# Mutating an antibody Fv against a nucleotidyltransferase family protein

Target, from Pseudomonadota: MQDRFFADILTNRHNRAILERWPSLALPDGWLVAGCLFQTVWNLHSGHAPEAGIKDYDLFYFDTTDTSAAAERQVQARVSDALGDLGITVEVSNQARVHLWYESYFGEPYAALRNSREGIDRFLVPATCVGVRPGELYAPNGLEQLYEGVLTMNPRTPHRELFLKKAESYRSRWPWLRVVF

Starting Fv, with heavy and light chains each numbered sequentially: VH: QVQLQQSGPGLVKPSQTLSLTCGISGDSVATPRDSWNWLRQSPSRGLEWLGRTAYEPRWKNDYAVSMKSRITINPDTSRNQFSLQLNSVTPEDTAVYYCARAQKFMPDDDKRLFGVWGRGTLVTVSS VL: QSVLTQPPSASGTPGQRVTISCSGSSSIIGSSDVNWYQQVPGKPPKLLIYYDSIRLSGVSDRFSGSKSGTSASLAISGLQSEDEADYYCEAEDTSLNAVVFGGGTKLTVL

The predicted pose of the binder on its target:
């Protein structure tokens, strides 16, 4: 299933370009995560173009040496410049600083993370907890739910109302997805 | 903690250009998860969204249809601020003008919500 | 002329429940989430409810939001004098990449 997942996500030309340029991004504990990966798979299942409706390409990194907003902005600027010719929105997020801003943004507490993979563990839907870097997949819940289109609430992030809204948003684009309680 | 500080003249003559600036502290104008918005409020029209700028990864501007012919919003990364220019003003443009940050509430979400507002600037258009 | 229609005023007595409606087209309210803002006189608007019904952290559970079809509602139970404010609904028109506000409702606590 891992070989299939890599083949599928690489049909998206932006995922491919990001992974081909990976060394130049210089992201400590870096991962391409979530939306651009699972949306590509759901697009292919639906007979849509791999890139269809994908607005954001998200990159995690983990750097405790400077957790300031200013340091994250500098990494963002460098990565945006390195990928600027793609014409896509790329967002970097230092997983070592998420707990410093998350509550003021979203109104929910967030524990300090130890690495980027712990950030991937925390998405609202287990099927969407996926990340890649060249030659490596992180899928703490496996890929079965992602390919079956099964949407469940992540027990690590038990925000029922947000989960239901996110699931509704996904089902509006991919109606074959189903919510399982 | 993010704060927005508005500045600009409170009186503008008809047919001239209204110019306002919004300074940002605690965040960067170039943060992709946010957008930087101008709104206004008057007794006759209530609260109106005028437009926004966002870094995606180039600067992308969206304007209210009614404003597109007269409005410009410009980011300034070196000063960490963004501005509003509204050309050819009339007395109907008299309002309290707000800048606001809209932020995403879920990863991989296209929607942003106005969580941080400036204090407002009354701009009167009168001769 | 607002794409989102609210009553211009509403009133209630302390302890009662008040509902403020927001109606619009199926292409806006039917396909987009509705958000609610409170504006106390002399201050900027403040987000209360997002995604139709989710309260922002720190907002009293006396406030609730709902949506059905092309109509959304903000309800305030146990009405208090400090609830006297203007209330705005808001939604995004994704076809135009534009934000739309309702005309606002002035709530008076009698």
């Amino acid at each position: 299933m891992q070989d299939r997942f890599f083949a599928d996500i690489l049909t998206n030309r932006h995922n491919r370009a990001i992974l081909e340029r990976w060394p130049s991004l210089a992201l400590p504990d870096g991962w391409l995560v979530a939306g651009c990966l699972f949306q590509t798979v759901w697009n292919l299942h639906s007979g849509h173009a791999p890139e269809a409706g994908i607005k954001d390409y998200d990159l995690f990194y983990f750097d405790t040496t400077d957790t300031s907003a200013a340091a994250e902005r500098q990494v963002q600027a460098r990565v945006s410049d390195a990928l600027g010719d793609l014409g896509i929105t790329v967002e970097v997020s230092n997983q070592a600083r998420v707990h410093l801003w998350y509550e003021s943004y979203f109104g929910e507490p967030y524990a300090a993370l130890r690495n980027s993979r712990e950030g991937i563990d925390r998405f609202l839907v287990p099927a969407t907890c996926v990340g890649v870097r060249p030659g490596e997949l992180y899928a703490p819940n496996g890929l079965e739910q992602l390919y079956e289109g099964v949407l469940t609430m992540n027990p690590r992030t038990p925000h029922r109302e947000l989960f239901l809204k996110k699931a509704e948003s996904y089902r509006s684009r991919w109606p074959w997805l189903r919510v399982v309680f | 903690q993010v704060q927005l500080q508005q500045s600009g003249p409170g009186l503008v003559k008809p047919s001239q250009t209204l110019s306002l600036t919004c300074g940002i502290s605690g965040d960067s104008v170039a943060t992709p998860r946010d957008s930087w918005n101008w709104l206004r409020q008057s007794p006759s029209r209530g609260l109106e969204w005028l437009g926004r700028t966002a870094y995606e990864p180039r600067w992308k501007n969206d304007y209210a249809v009614s404003m597109k012919s007269r409005i410009t919003i410009n980011p300034d990364t070196s000063r960490n601020q963004f501005s509003l220019q509204l050309n050819s003003v009339t007395p109907e443009d008299t309002a309290v003008y707000y800048c606001a940050r809209a932020q995403k509430f879920m990863p991989d979400d296209d929607k942003r919500l106005f969580g941080v507002w400036g204090r407002g600037t009354l701009v009167t258009v009168s001769s | 002329q607002s794409v989102l229609t609210q009553p211009p005023s509403a009133s209630g007595t302390p302890g009662q429940r008040v509902t403020i409606s927001c109606s619009g087209s199926s292409s806006i309210i039917g396909s987009s989430d509705v958000n609610w803002y409170q504006q106390v006189p002399g201050k900027p608007p403040k987000l209360l409810i997002y995604y139709d019904s989710i309260r922002l952290s720190g907002v009293s559970d006396r406030f609730s939001g709902s949506k059905s079809g092309t109509s959304a509602s903000l309800a305030i139970s146990g009405l208090q004098s400090e609830d006297e404010a203007d209330y705005y609904c808001e939604a995004e028109d994704t076809s135009l990449n534009a934000v739309v506000f309702g005309g606002g409702t002035k709530l008076t606590v009698l």

All structures and binding outcomes here are in silico predictions, not measurements.

## Heavy P107R + light D33F

Against the starting template, this mutant won on predicted affinity and replaced it. Proline 107 in CDR-H3 had only grazed target K166. Arginine lay against target D58, F60 and F123 and hydrogen-bonded to K166 through its backbone. Light F33 exchanged a salt bridge with target K165 for packing, so the added heavy-chain contacts were the likelier benefit.

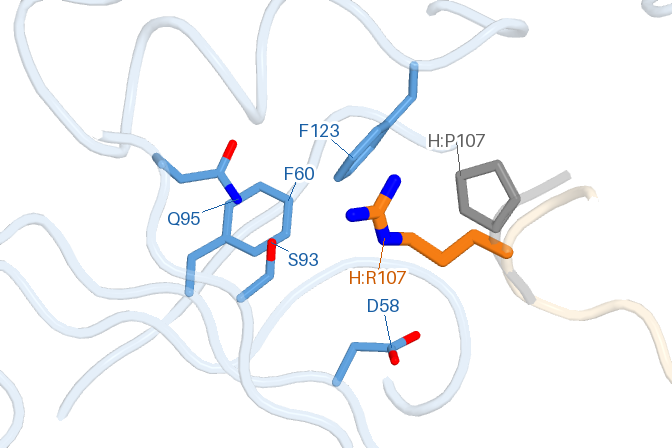
Heavy P107R near target D58, F60 and F123, with the old side chain gray, the new orange and the target blue. The close-ups each come from a single predicted structure, whose polar contacts are dashed; the text goes by what most predictions agree on, which may be fewer bonds.

## Light F33W + I54Y

Predicted affinity worsened sharply, and the template stood. Light F33 had rested on target K165, and light I54 on target E161 and L162. The bulkier rings may have crowded this edge, but no reliable pose emerged to show it.

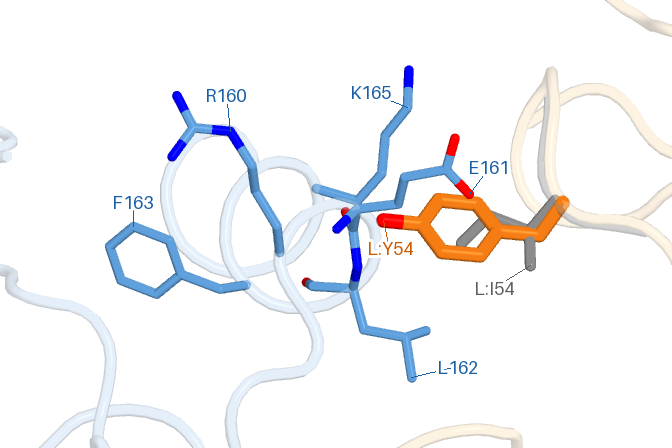
Light I54Y overlaid on the earlier pose, near target E161, L162 and K165.

## Heavy T31Y + F105I + G115D + light F33D

Under these mutations, the modelled interface became stronger, giving a new template. Heavy positions 31 and 115 had lacked steady contacts. Now tyrosine packed on target R73 and Q76, and aspartate hydrogen-bonded to target Y105. Heavy I105 kept target Y105 and F106 but released L162, while light D33 restored the salt bridge to target K165. No single mutation could be credited.

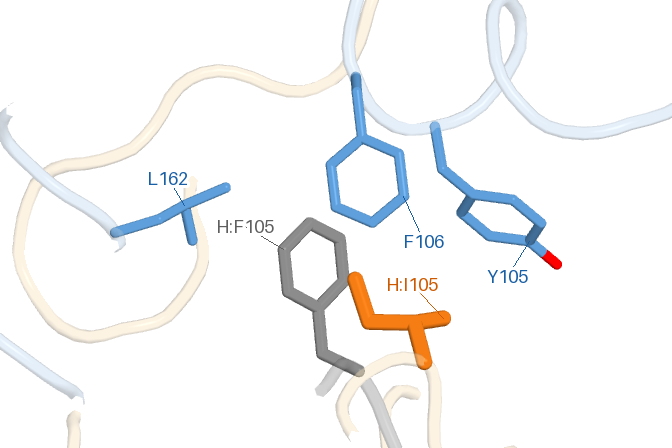
Heavy F105I beside target Y105, F106 and L162.

## Heavy M106E + R107S + light I54F + T94K

Predicted binding got much worse, and the mutant was dropped. In CDR-H3, E106 gained a salt bridge to target K166 but lost methionine's packing on L162. Heavy S107 hydrogen-bonded to target D58 but left F60 and F123. Light F54 kept its neighbours, and light K94 made no steady contact. The new polar bonds apparently could not replace nonpolar packing.

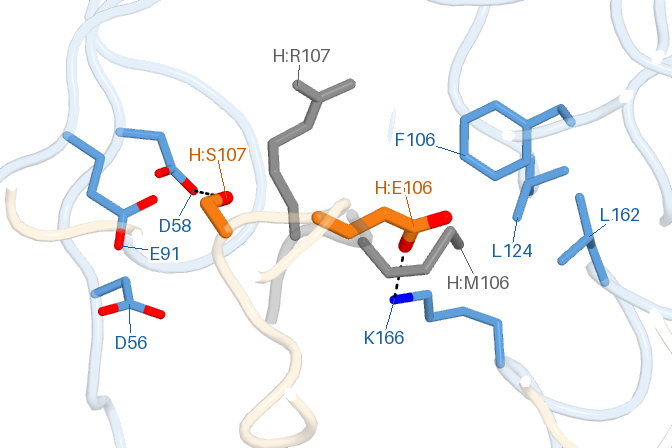
Heavy R107S + M106E among target D58, F106, L162 and K166.

## Heavy Y31F + P32D + light Y50H + L56Y

The computed interface was plausibly far less stable, so the template remained. Heavy F31, light H50 and light Y56 kept their predecessors' contacts, while heavy D32 traded packing on target Q76 for a hydrogen bond to S80. The pose shifted, and heavy R107 lost target F60 and K166. Removing a rigid proline may have loosened CDR-H1.

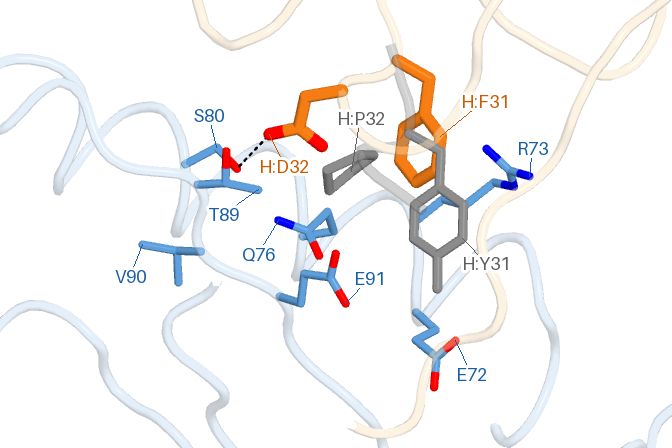
Heavy Y31F + P32D near target R73, Q76 and S80.

## Heavy R33K + R107I + light I54F + V99L

Against the template, this mutant roughly tied on predicted affinity and was not kept. Heavy I107 retained all of arginine's contacts and added target A34, suggesting that this site did not require a positive charge. Heavy K33 exchanged a salt bridge with target E91 for a hydrogen bond to the V92 backbone. Light F54 added target H159, and light L99 stayed off the interface.

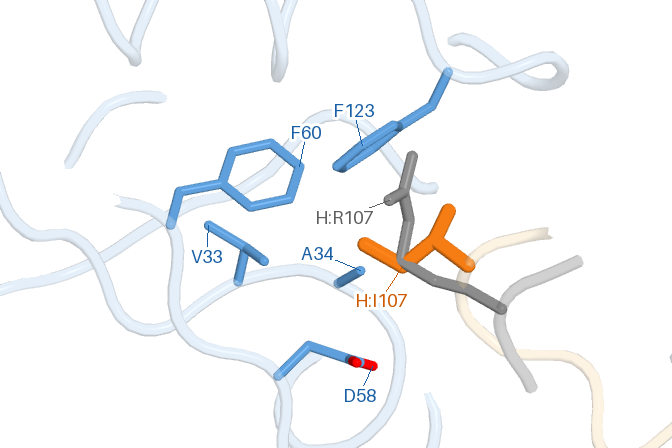
Heavy R107I beside target A34, D58, F60 and F123.

## Light Y50S + I54P + S57L

Predicted affinity worsened greatly, leaving the template unchanged. Framework residue light S50 still bonded to the target Y105 backbone, but light P54 left target E161 and L162 for F106. Light L57, lacking serine's hydroxyl, lost the hydrogen bond to the target E103 backbone. The pose shifted, perhaps because CDR-L2 no longer seated as before.

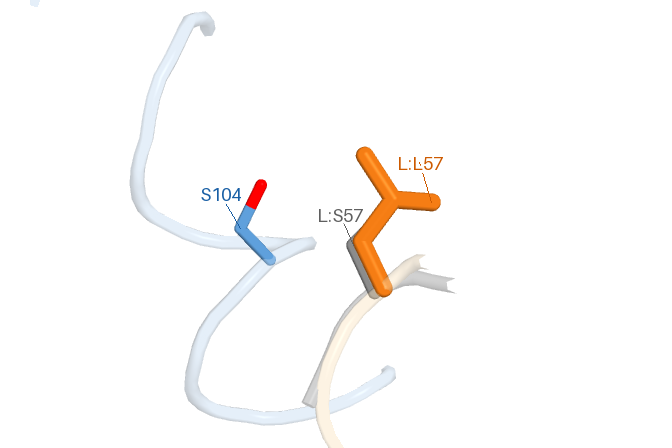
Light S57L beside target S104, with the old binder overlaid on the new pose.

## Heavy Y31T + R107P + D115G

Under these reversions, the modelled interface became much weaker, and they were discarded. Threonine only brushed target R73, proline gave up firm packing on D58, F60 and F123, and glycine lost the bond to Y105. The original residues seemed too short to reach these surfaces.

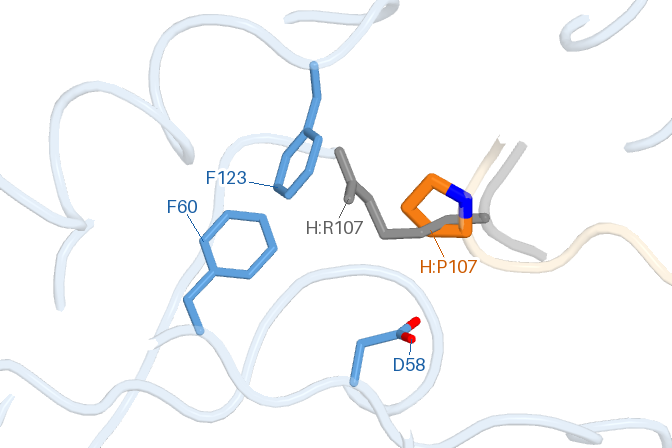
Heavy R107P near target D58, F60 and F123.

## Heavy Y31V + I105N + D108V

Predicted binding got far worse, and the template stayed. Heavy V31 lost target Q76, and heavy N105 lost target Y105, plausibly because a polar amide suited that aromatic patch poorly. Heavy V108 removed a like-charge clash with target D58 but also a hydrogen bond to Q39, and the pose moved.

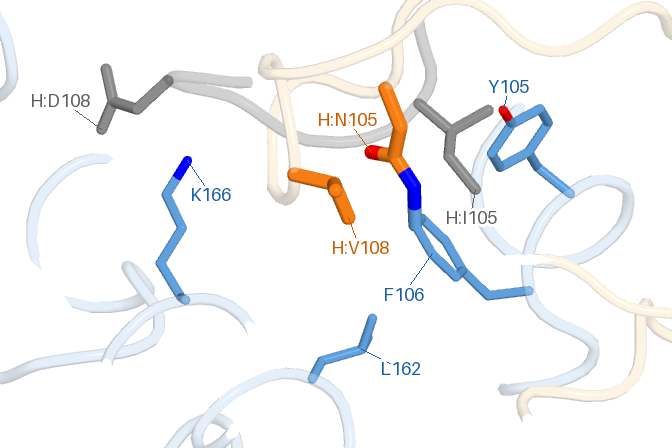
Heavy D108V + I105N near target Y105, F106 and K166, with the old binder overlaid on the new pose.

## Heavy R33K + E56R + Q103V

The computed interface was plausibly more stable, and this mutant became the template. Heavy K33 again swapped its salt bridge with target E91 for a bond to the V92 backbone. Heavy V103 packed on target Y105, where glutamine had hydrogen-bonded. Position 56 in CDR-H2 still only grazed target T89, though a positive charge may have suited the acidic surface nearby.

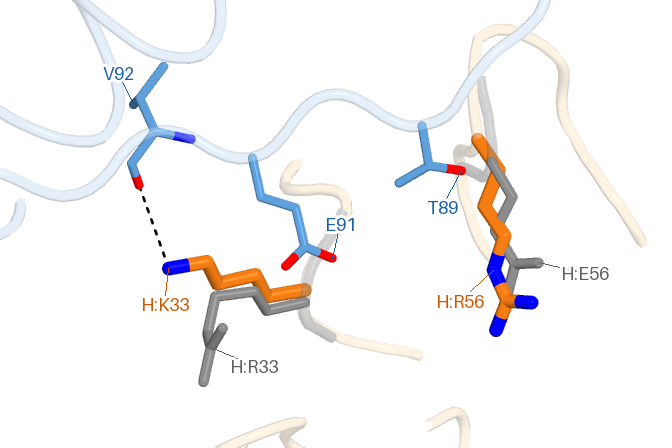
Heavy R33K + E56R near target T89, E91 and V92.

## Heavy P57I + D108R + light I54F

Predicted affinity worsened steeply, and the template was retained. Heavy P57 had packed on target G87 and I88, heavy D108 had sat near target D56 and D58, and light I54 had touched target L162. Arginine might have complemented those aspartates, but without a dependable pose the loss remained unexplained.

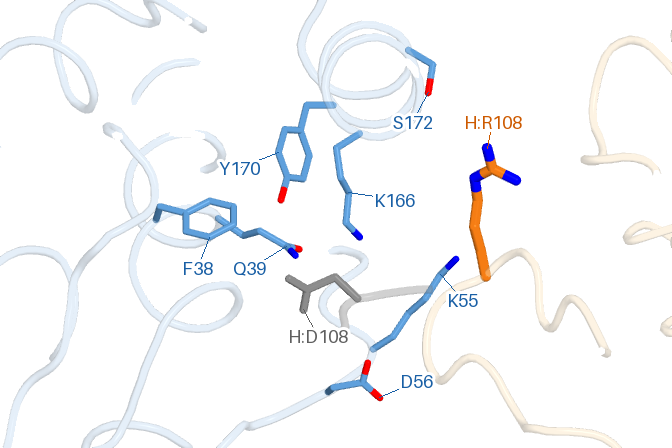
Heavy D108R overlaid on the earlier pose, near target Q39, D56 and K166.

## Heavy D27Y + light Y50P + I54T

Under these mutations, the modelled interface became far weaker, and none was kept. Heavy Y27 gained packing on target R73. However, light P50 lost tyrosine's packing and hydrogen bond with target Y105, and light T54 moved from target L162 to F106. The light-chain losses probably outweighed the gain.

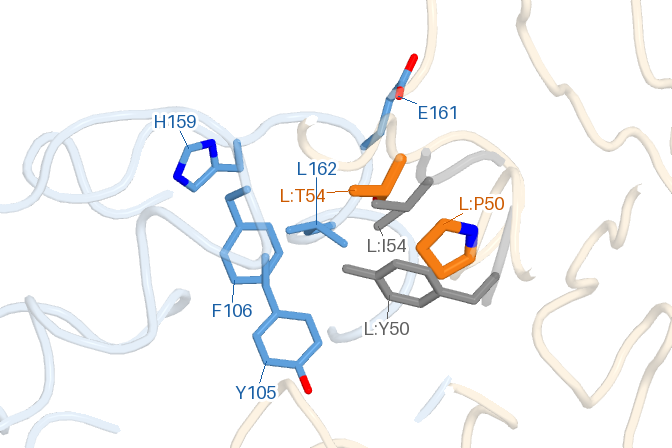
Light I54T + Y50P near target Y105, F106 and L162.

## Heavy D34S + Y55K + D108G

Predicted binding got better, and the mutant became the template. Heavy positions 34 and 55 made no steady contact before or after. Glycine 108 gave up hydrogen bonds to target Q39 and D56 but ended the repulsion from D56 and D58, while heavy R107 regained target F60. Since valine and arginine at 108 had appeared in weaker mutants, small size may have mattered alongside charge.

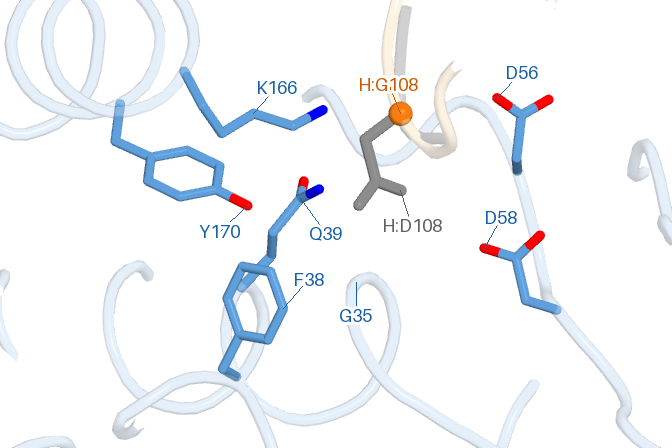
Heavy D108G near target Q39, D56, D58 and K166.

## Heavy P32S + R107V + light S57D

The computed interface was plausibly much less stable, so the template held. Heavy S32 only skimmed target Q76, where proline had packed. Heavy V107 still touched target D58, F60 and F123 but lost the backbone bond to K166. Light D57 lost the bond to the target E103 backbone and placed a negative charge near that glutamate.

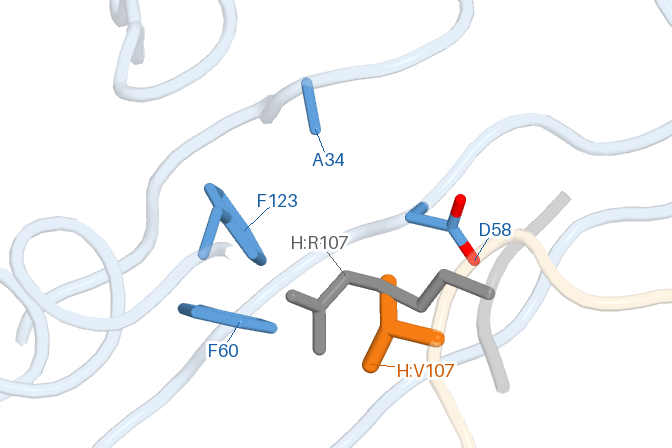
Heavy R107V beside target D58, F60 and F123.

## Heavy D109I + D110L + light Y50F

Against the template, this mutant lost on predicted affinity and was set aside. Heavy I109, replacing a residue that grazed target K166, packed on F106 and L162. Heavy L110 abandoned a salt bridge with target K55 for W101, Y105 and F106. Light F50, without a hydroxyl, lost the bond to the target Y105 backbone. The extra packing apparently did not repay the lost polar anchors.

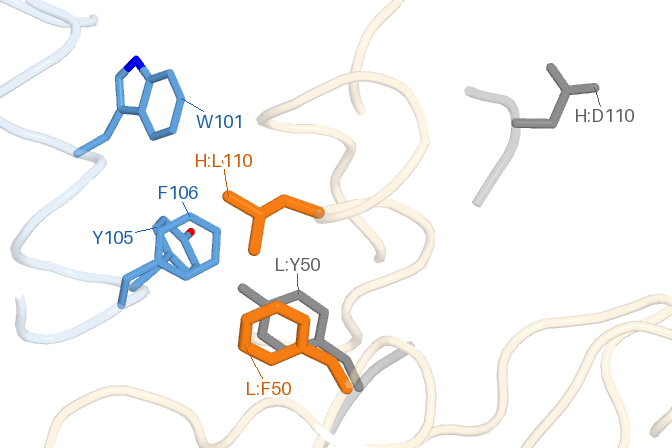
Heavy D110L + light Y50F near target W101, Y105 and F106, with the old binder overlaid on the new pose.

## What the target wants from a binder

The best design carried heavy T31Y + R33K + D34S + Y55K + E56R + Q103V + F105I + P107R + D108G + G115D with the original light chain. It was predicted to bind far better than the start, in a confidently modelled pose.

Final sequence: VH: QVQLQQSGPGLVKPSQTLSLTCGISGDSVAYPKSSWNWLRQSPSRGLEWLGRTAKRPRWKNDYAVSMKSRITINPDTSRNQFSLQLNSVTPEDTAVYYCARAVKIMRGDDKRLFDVWGRGTLVTVSS VL: QSVLTQPPSASGTPGQRVTISCSGSSSIIGSSDVNWYQQVPGKPPKLLIYYDSIRLSGVSDRFSGSKSGTSASLAISGLQSEDEADYYCEAEDTSLNAVVFGGGTKLTVL

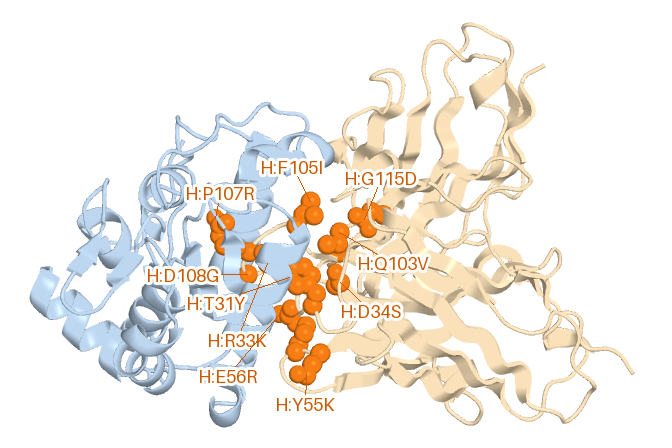
The final complex, with the target pale blue, the binder pale orange and side chains that differ from the start as orange spheres.

Because mutations came in groups, the preferences at single positions are inferences. The predictions favored nonpolar heavy I105 and M106 against target Y105, F106 and L162, and arginine or isoleucine at heavy 107 against target D58, F60 and F123. Heavy Y31 and P32 covered target R73 and Q76, while heavy D115 and light Y50 hydrogen-bonded to target Y105.

They also favored complementary charges: heavy R56 and K104 facing target D56 and E91, heavy D27 facing target R73, heavy D110 facing target K55, and light D33 and D52 facing target K165. Glycine at heavy 108 left room beside the target's aspartates.

The predictions argued against shrinking heavy 31, placing serine or proline at heavy 107, making heavy 105 or 106 polar, and replacing heavy P32, light Y50 or light S57. Light 54, beside target E161 and L162, was safest as isoleucine.